Student: Which surface does this nanobody cover on its target, a DUF3783 domain-containing protein from Clostridia?

The target sequence is: MGKKVLLYEFKGIRLGQVHKALEKLPFEIRVVERQEYWMTLGYLAGLEGSPALGKRYDGPGMEQEMVVFAGFVGDDIDKTLKAFRENGLAGVGLKAVLTETNKNWNSLQLFEELKKEHAQMHGK

The starting binder is: QLQLVESGGGLVQAGGSLRLSCTASGSVVRMGWFRQGPGKEREFVAYILVDSGTTYYADSVKGRFTISRDNAKNTLYLQMNSLKSEDTAVYYCAAHGLQLTDDPVWGKGTRVTVSS

Backbone model:
């Protein structure tokens, strides 16, 4: 599996900042559209054997930027976090890694779990 | 809340071996070891990615240390062989839960002393 990045809710200048941050890293970038939010994360990341499950999503957006990274090896996590800090993206609060467990979730499920974890980390 | 508990530190002669353990109380996507020697900054030792099993080591420990995991026990290990006095440090377990943050969750540390 190659290295993939799924981007959620980045617009205008913010989307440009992500492209700049990742330009020297070997990620294939996919901007996930709102109507795709019910598809599995594995499908969106292009994993073999991940079915395109889910209807077109017609509900509201997430109202928050989210990034999902797939195919990390070695020190990729640290390189990516450094690139985000150096390019004004340290404030992107929802960053996750695609795993064997969450590959079967849809984007809305991931978003809710990240929000729960974020609240716990801030003493809530 | 994710909590990490280290064990296995102690006193060992140079050339000897120790095995450190770290048990996590919740789901993790990456676990690793850092260390802080006397008067030094905390430094990276090794990471393991939980799902893939991919490992990464600092140059100073390659070939001597092995990081591994028992998934059923949610426990991380560091096998330290051919220990040198330079390996004397407090060793900290580190982990990320679902979200990637700049700072991991840290354990309280376990002391390793390598005598000449």
């Amino acid at each position: 599996m190659g290295k993939k990045v799924l981007l959620y809710e980045f617009k205008g200048i913010r989307l440009g900042q992500v492209h700049k941050a990742l330009e020297k890293l070997p990620f294939e970038i996919r901007v996930v559209e709102r109507q795709e939010y019910w598809m599995t994360l594995g499908y969106l990341a292009g994993l073999e054997g991940s079915p395109a499950l889910g209807k077109r999503y017609d509900g509201p957006g997430m109202e928050q930027e989210m990034v999902v990274f797939a195919g990390f090896v070695g020190d990729d996590i640290d390189k990516t976090l450094k690139a985000f800090r150096e390019n004004g993206l340290a404030g992107v609060g929802l960053k996750a890694v695609l795993t064997e467990t969450n590959k079967n979730w849809n984007s809305l499920q991931l978003f809710e779990e990240l929000k729960k974890e974020h609240a716990q980390m801030h003493g809530k | 809340q994710l909590q990490l508990v280290e064990s296995g530190g102690g006193l060992v002669q140079a050339g000897g071996s120790l095995r450190l353990s770290c048990t996590a109380s919740g789901s993790v996507v990456r676990m690793g070891w850092f260390r802080q020697g006397p008067g030094k900054e905390r430094e990276f030792v090794a990471y393991i990615l939980v799902d893939s099993g991919t490992t990464y080591y600092a140059d100073s420990v390659k070939g001597r240390f092995t990081i591994s995991r028992d998934n059923a026990k949610n426990t991380l290990y560091l096998q330290m062989n051919s220990l040198k006095s330079e390996d004397t440090a407090v060793y900290y377990c580190a982990a990320h839960g679902l979200q990637l943050t700049d700072d991991p969750v840290w354990g309280k540390g376990t002391r390793v002393t390598v005598s000449s």

Tutor: It covers strand residues and neighboring helices and loops, a surface mixing hydrophobic and charged side chains. All structures and binding effects here are computed, not measured. Each trial mutates the best binder so far, called the reference, and is compared with it.

Student: Does L to W at position 100 make the association less stable?

Tutor: Yes, it is predicted to be far less stable. Binder L100 rests against target F69, I77, K95 and V97, with a backbone hydrogen bond to K95. The variant cannot be placed confidently, perhaps because tryptophan is too bulky here.

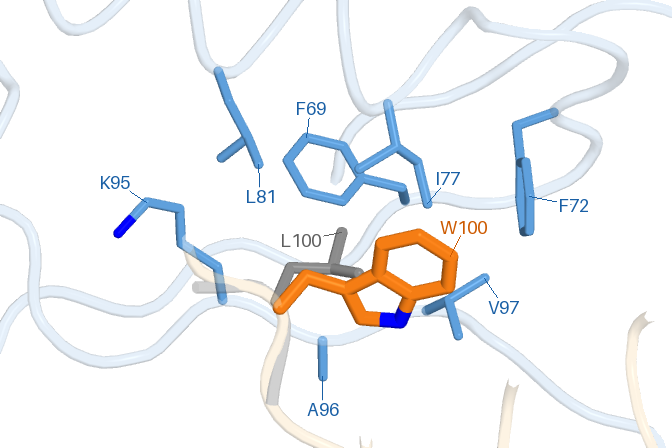
L to W at position 100 near target F69, I77 and V97, with the old side chain gray, the new one orange and target residues blue. Each close-up shows one of several predicted models, with close polar atoms joined by dashes; the discussion ignores those that don't recur across predictions.

Student: Can you tell me whether D to Y at position 51, with G to R at position 97, damages the interface?

Tutor: Yes, predicted binding suffers. Binder D51 touches target T99 and E100 and hydrogen-bonds to the E100 backbone, while binder G97 grazes target E117. No reliable pose emerges to show which mutation is responsible.

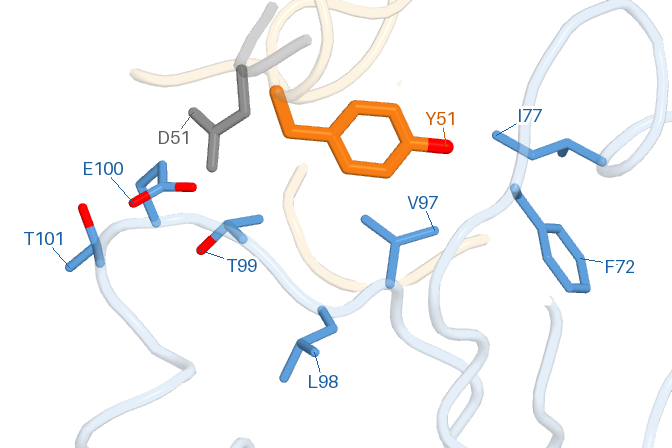
D to Y at position 51, near target T99 and E100.

Student: Does L to K at position 100 leave binding unchanged?

Tutor: No, predicted binding drops sharply, and the binder's placement is uncertain. Putting a charge where leucine meets target F69, I77 and V97 is probably costly, since lysine prefers water.

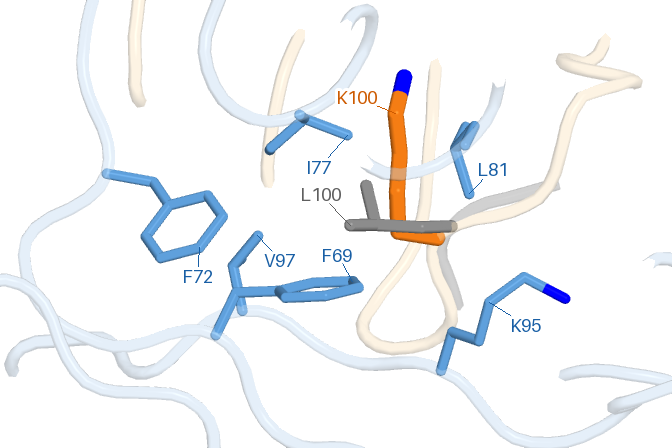
L to K at position 100, near target F69, I77 and V97.

Student: Is the binder worse than the reference after Y to R at position 47?

Tutor: Yes, it is predicted to bind worse. Binder Y47 only brushes target D78, whereas arginine forms a salt bridge with it, and binder Q99 gains contact with target L94. These gains do not explain the decline.

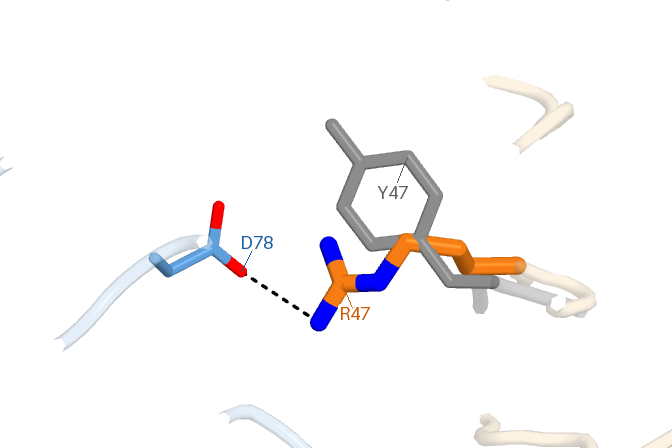
Y to R at position 47, beside target D78.

Student: Do T to R at position 54 and Q to W at position 99 destabilize the association?

Tutor: Yes, greatly, according to the prediction. Binder T54 skims target V73 and G74, and binder Q99 lies against target L114 and E117. Either larger side chain might crowd the interface, but there is no dependable pose to check.

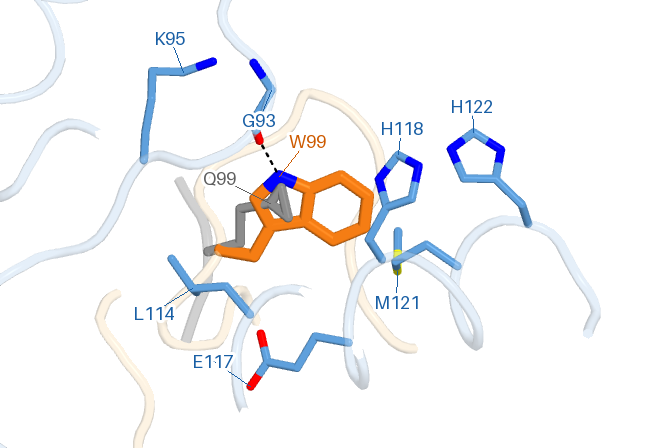
Q to W at position 99, near target L114, E117 and H118.

Student: Would L to I at position 100 damage the interface?

Tutor: No, it is predicted to benefit binding, and this becomes the reference. Isoleucine keeps the backbone bond to target K95 and trades contact with target F69 for L81 and A96. Binder T54 gains a hydrogen bond to the target G74 backbone, though binder D102 loses packing against target R85. Branching nearer the backbone may suit this hydrophobic patch.

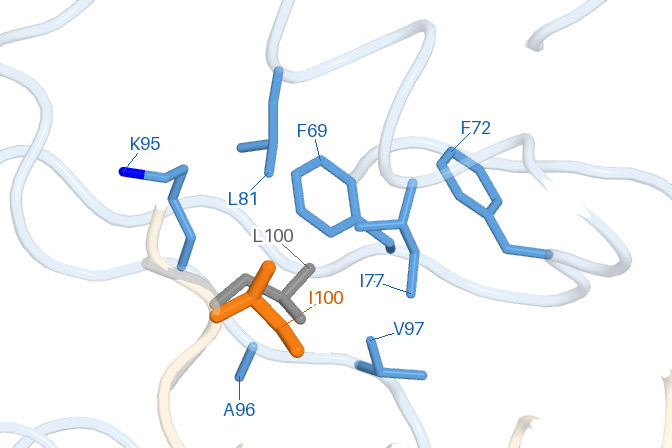
L to I at position 100, among target F69, L81, K95 and A96.

Student: Is binding unchanged by T to S at position 54?

Tutor: No, predicted binding goes up, and serine is carried forward. Both residues touch target V73 and hydrogen-bond to the target G74 backbone. Serine keeps the hydroxyl and drops a methyl group, but the contacts do not show why that helps.

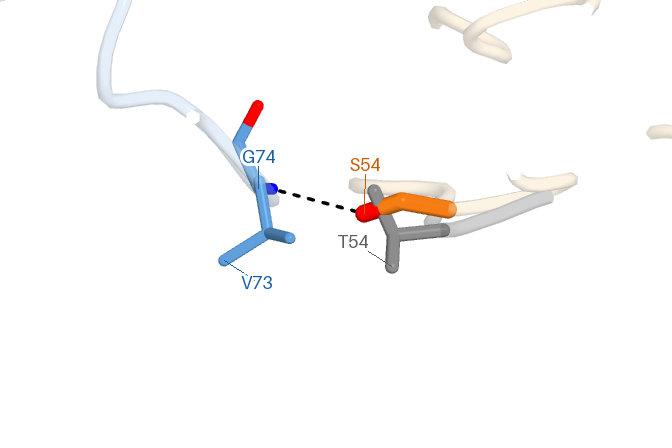
T to S at position 54, beside target V73 and G74.

Student: Is it a worse binder after T to D at position 55 and Y to P at position 56?

Tutor: Yes, far worse in the prediction. Binder position 55 loses its faint contact with target G74. Binder Y56 covers target G74 and D75, while proline reaches only G74. Lost aromatic packing, proline's backbone constraints or the added charge could each contribute.

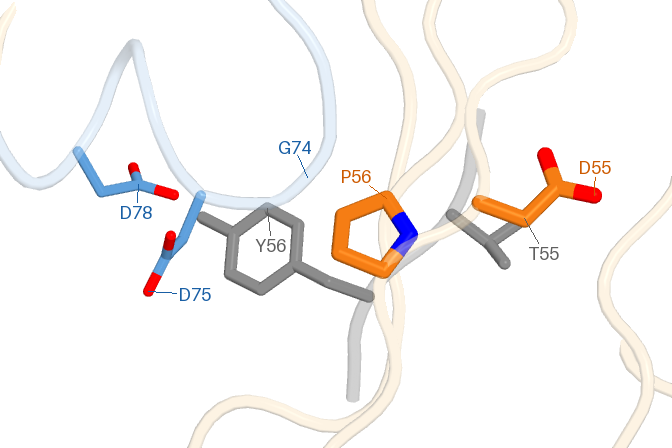
T to D at position 55 and Y to P at position 56, near target G74, D75 and D78.

Student: Do G to H at position 97 and D to V at position 102 make the complex less stable?

Tutor: Yes, it is predicted to be much less stable, with no trustworthy pose. Binder G97 hardly meets target E117, but binder D102 has a salt bridge with target R85 that valine cannot form. That loss is a plausible cause, though histidine may also matter.

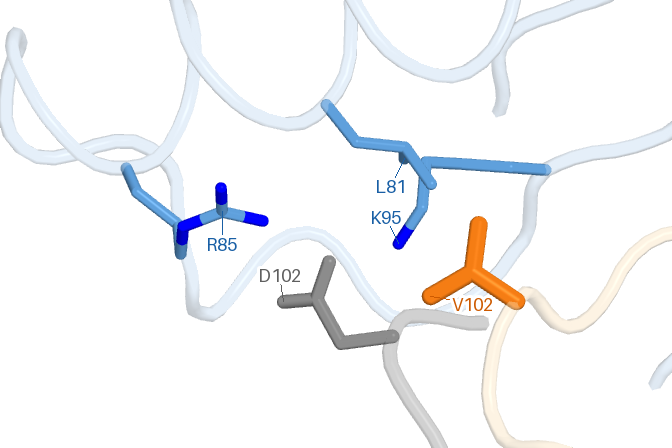
D to V at position 102, laid onto the earlier design's pose, near target L81, R85 and K95.

Student: Can you say whether I to L at position 100 harms the interface?

Tutor: Yes, predicted binding suffers, so isoleucine stays. Leucine touches target F69 instead of L81. Binder T101 gains contact with target M121, while binder V29 loses target T99. The preference for isoleucine thus holds with serine at position 54.

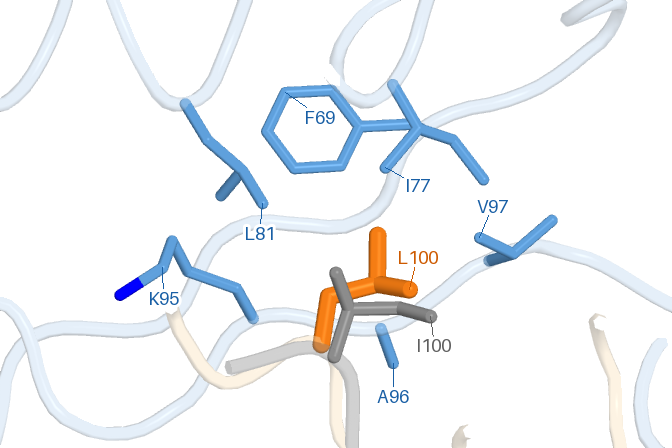
I to L at position 100, among target F69, I77 and L81.

Student: Does L to N at position 98 leave binding unchanged?

Tutor: Yes, predicted binding is about the same, and the reference keeps leucine. Binder L98 nestles against target W105, L110, E113 and L114. Asparagine gives up that packing but hydrogen-bonds to target E113 and keeps its backbone bond to target E117. The new polar contact may compensate.

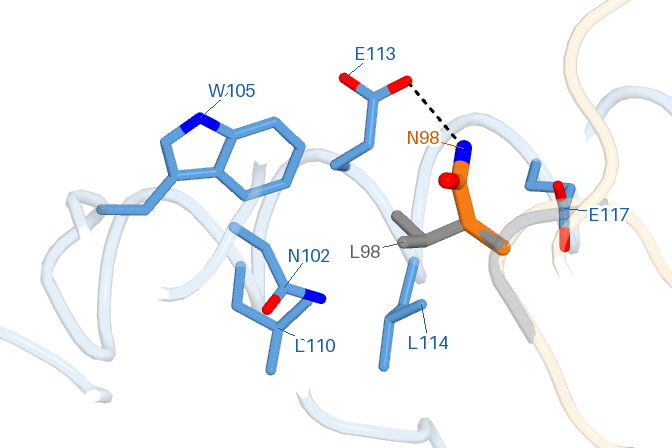
L to N at position 98, near target W105, L110, E113 and L114.

Student: Is the binder worse with D to H at position 51 and Q to Y at position 99?

Tutor: Yes, it is expected to bind far worse. Histidine loses the hydrogen bond to the target E100 backbone. Tyrosine spreads onto target L94, E117, H118, M121 and H122 but loses glutamine's bond to the target G93 backbone, and binder I100 leaves target I77. The lost bonds may outweigh the broader packing, but neither mutation is isolated.

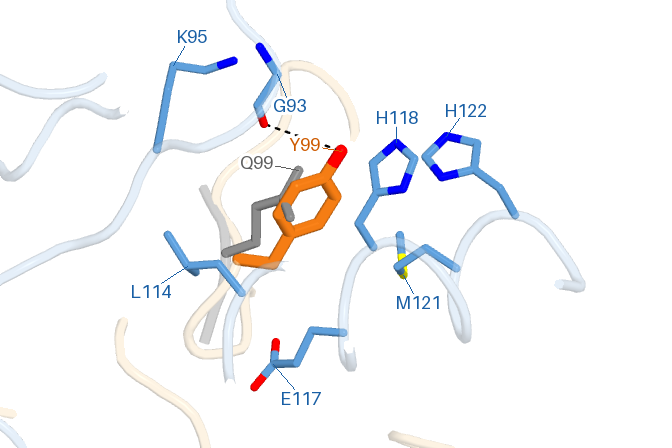
Q to Y at position 99, near target G93, H118, M121 and H122.

Student: Does R to S at position 30 weaken the association?

Tutor: Yes, predicted stability falls steeply. Binder R30 leans on target I77 and forms a salt bridge with target D78. Short, neutral serine probably supplies neither contact, although its pose is too uncertain to inspect.

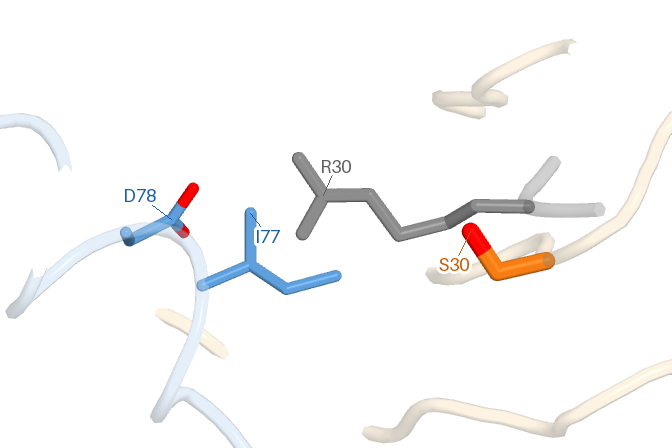
R to S at position 30, near target I77 and D78.

Student: Would D to N at position 51 damage the interface?

Tutor: Yes, binding is predicted to suffer. Asparagine retains the hydrogen bond to the target E100 backbone but loses packing against target T99 and E100. Removing a negative charge near a glutamate sounds helpful, yet aspartate's fit seems to matter more.

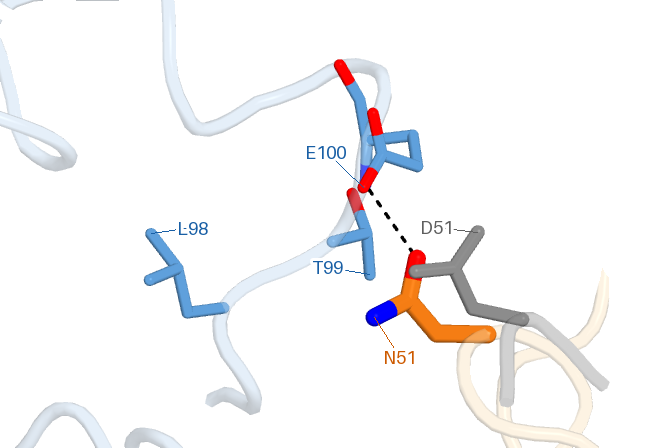
D to N at position 51, beside target T99 and E100.

Student: Do G to R at position 97 and Q to R at position 99 leave binding as it is?

Tutor: No, predicted binding rises, and both enter the reference. Binder R97 lies along target E117 and hydrogen-bonds to target Q120. Binder R99 keeps glutamine's contacts and adds packing against target E117 and H118. Meanwhile, binder V29 loses target T99, and binder I100 loses target I77. Long, positive side chains may suit this glutamate-bearing helix, but neither mutation earns the credit alone.

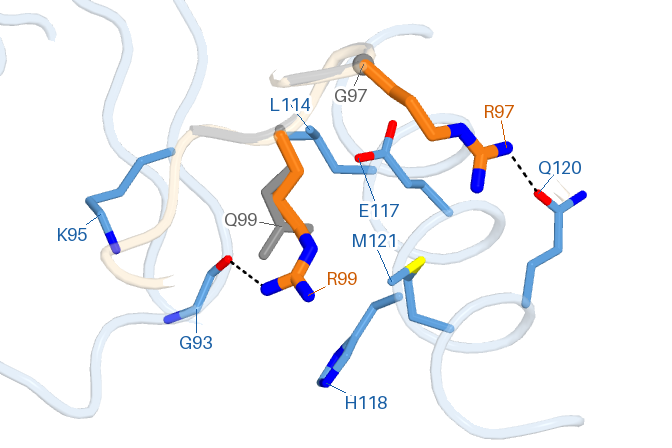
G to R at position 97 and Q to R at position 99, near target G93, E117, H118 and Q120.

Student: Is the binder worse after L to D at position 49 and L to W at position 98?

Tutor: Yes, predicted binding is far worse. Aspartate loses leucine's light contact with target F72, V73 and I77, and tryptophan retains only target L114. The pose shifts: binder R99 gains a salt bridge to target E117, but binder R30 loses its bridge to target D78. Charge beside a hydrophobic patch, added bulk or both may displace the binder.

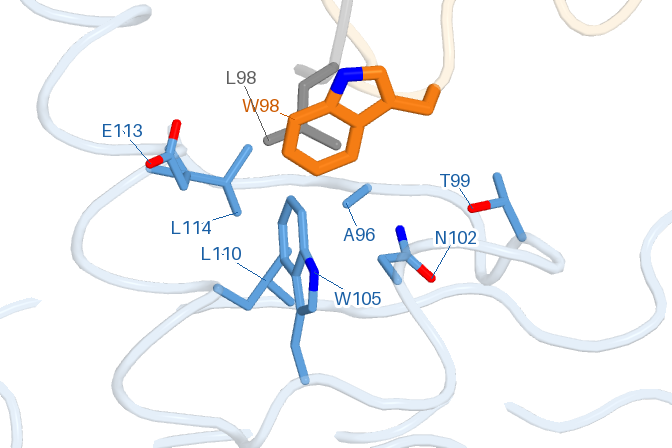
L to W at position 98, near target W105, L110 and L114.

Student: Does R to M at position 30 make the association less stable?

Tutor: Yes, much less stable in the prediction. Methionine preserves the packing against target I77 but cannot form the salt bridge to target D78. Together with the serine variant, this suggests that the charge pair is what counts.

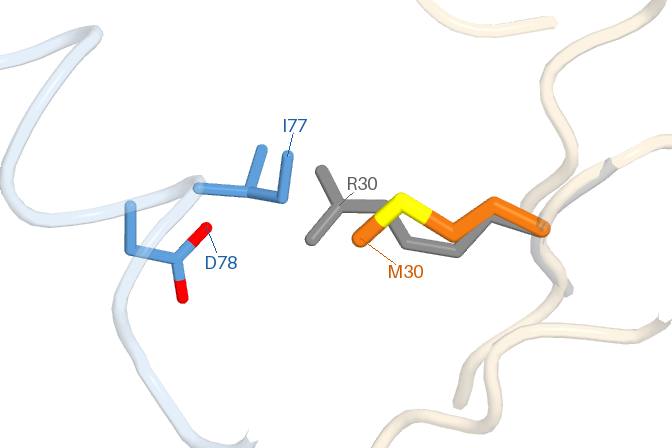
R to M at position 30, beside target I77 and D78.

Student: Can you tell me whether L to I at position 49, with L to V at position 98, damages the interface?

Tutor: Yes, predicted binding suffers badly. Isoleucine settles against target V73, while valine keeps target L114 and E117 but no longer reaches W105, L110 or E113. Asparagine loses that packing with little effect, so the cause may be valine's lack of a compensating hydrogen bond, its branching, or the mutation at position 49.

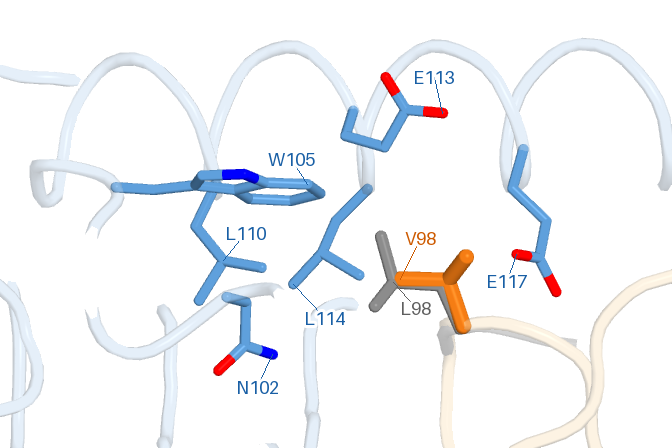
L to V at position 98, near target W105, L110, E113 and L114.

Student: Which design is best overall?

Tutor: It combines T to S at position 54, G to R at position 97, Q to R at position 99 and L to I at position 100. Its interface is confidently modelled, and its predicted binding is far better than the starting binder's.

Its sequence is: QLQLVESGGGLVQAGGSLRLSCTASGSVVRMGWFRQGPGKEREFVAYILVDSGSTYYADSVKGRFTISRDNAKNTLYLQMNSLKSEDTAVYYCAAHRLRITDDPVWGKGTRVTVSS

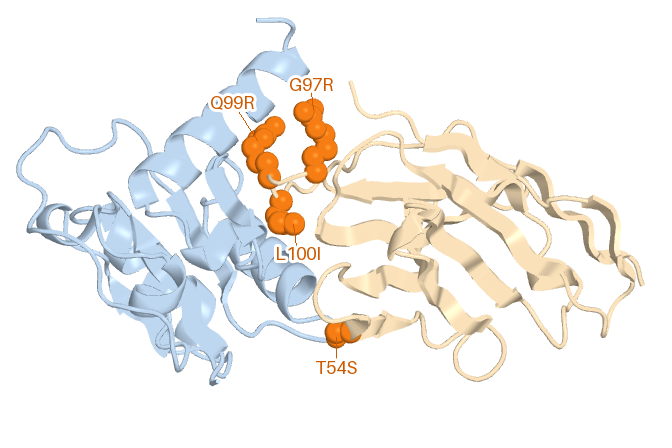
The whole final complex, with the target pale blue, the binder pale orange and side chains that differ from the start as orange spheres.

Student: What does this target want from a binder?

Tutor: The predictions favor a medium-sized hydrophobic residue at binder position 100, isoleucine over leucine, lying against target F69, L81 and V97 and pairing backbones with target K95. They favor arginine at position 30 for target D78, aspartate at 51 for target T99 and E100, and serine at 54 for target V73 and G74. Arginines at 97 and 99 are favored as a pair along the target helix bearing E117. Between them, position 98 accepts either leucine's packing or asparagine's hydrogen bond.

Binder L49, Y56 and D102 look worth keeping, though that evidence comes only from paired mutations. The predictions argue against tryptophan or lysine at position 100, neutral replacements at 30 and arginine at 47. They also caution against judging a mutation by added contacts alone, since a new salt bridge or broader packing can accompany weaker predicted binding.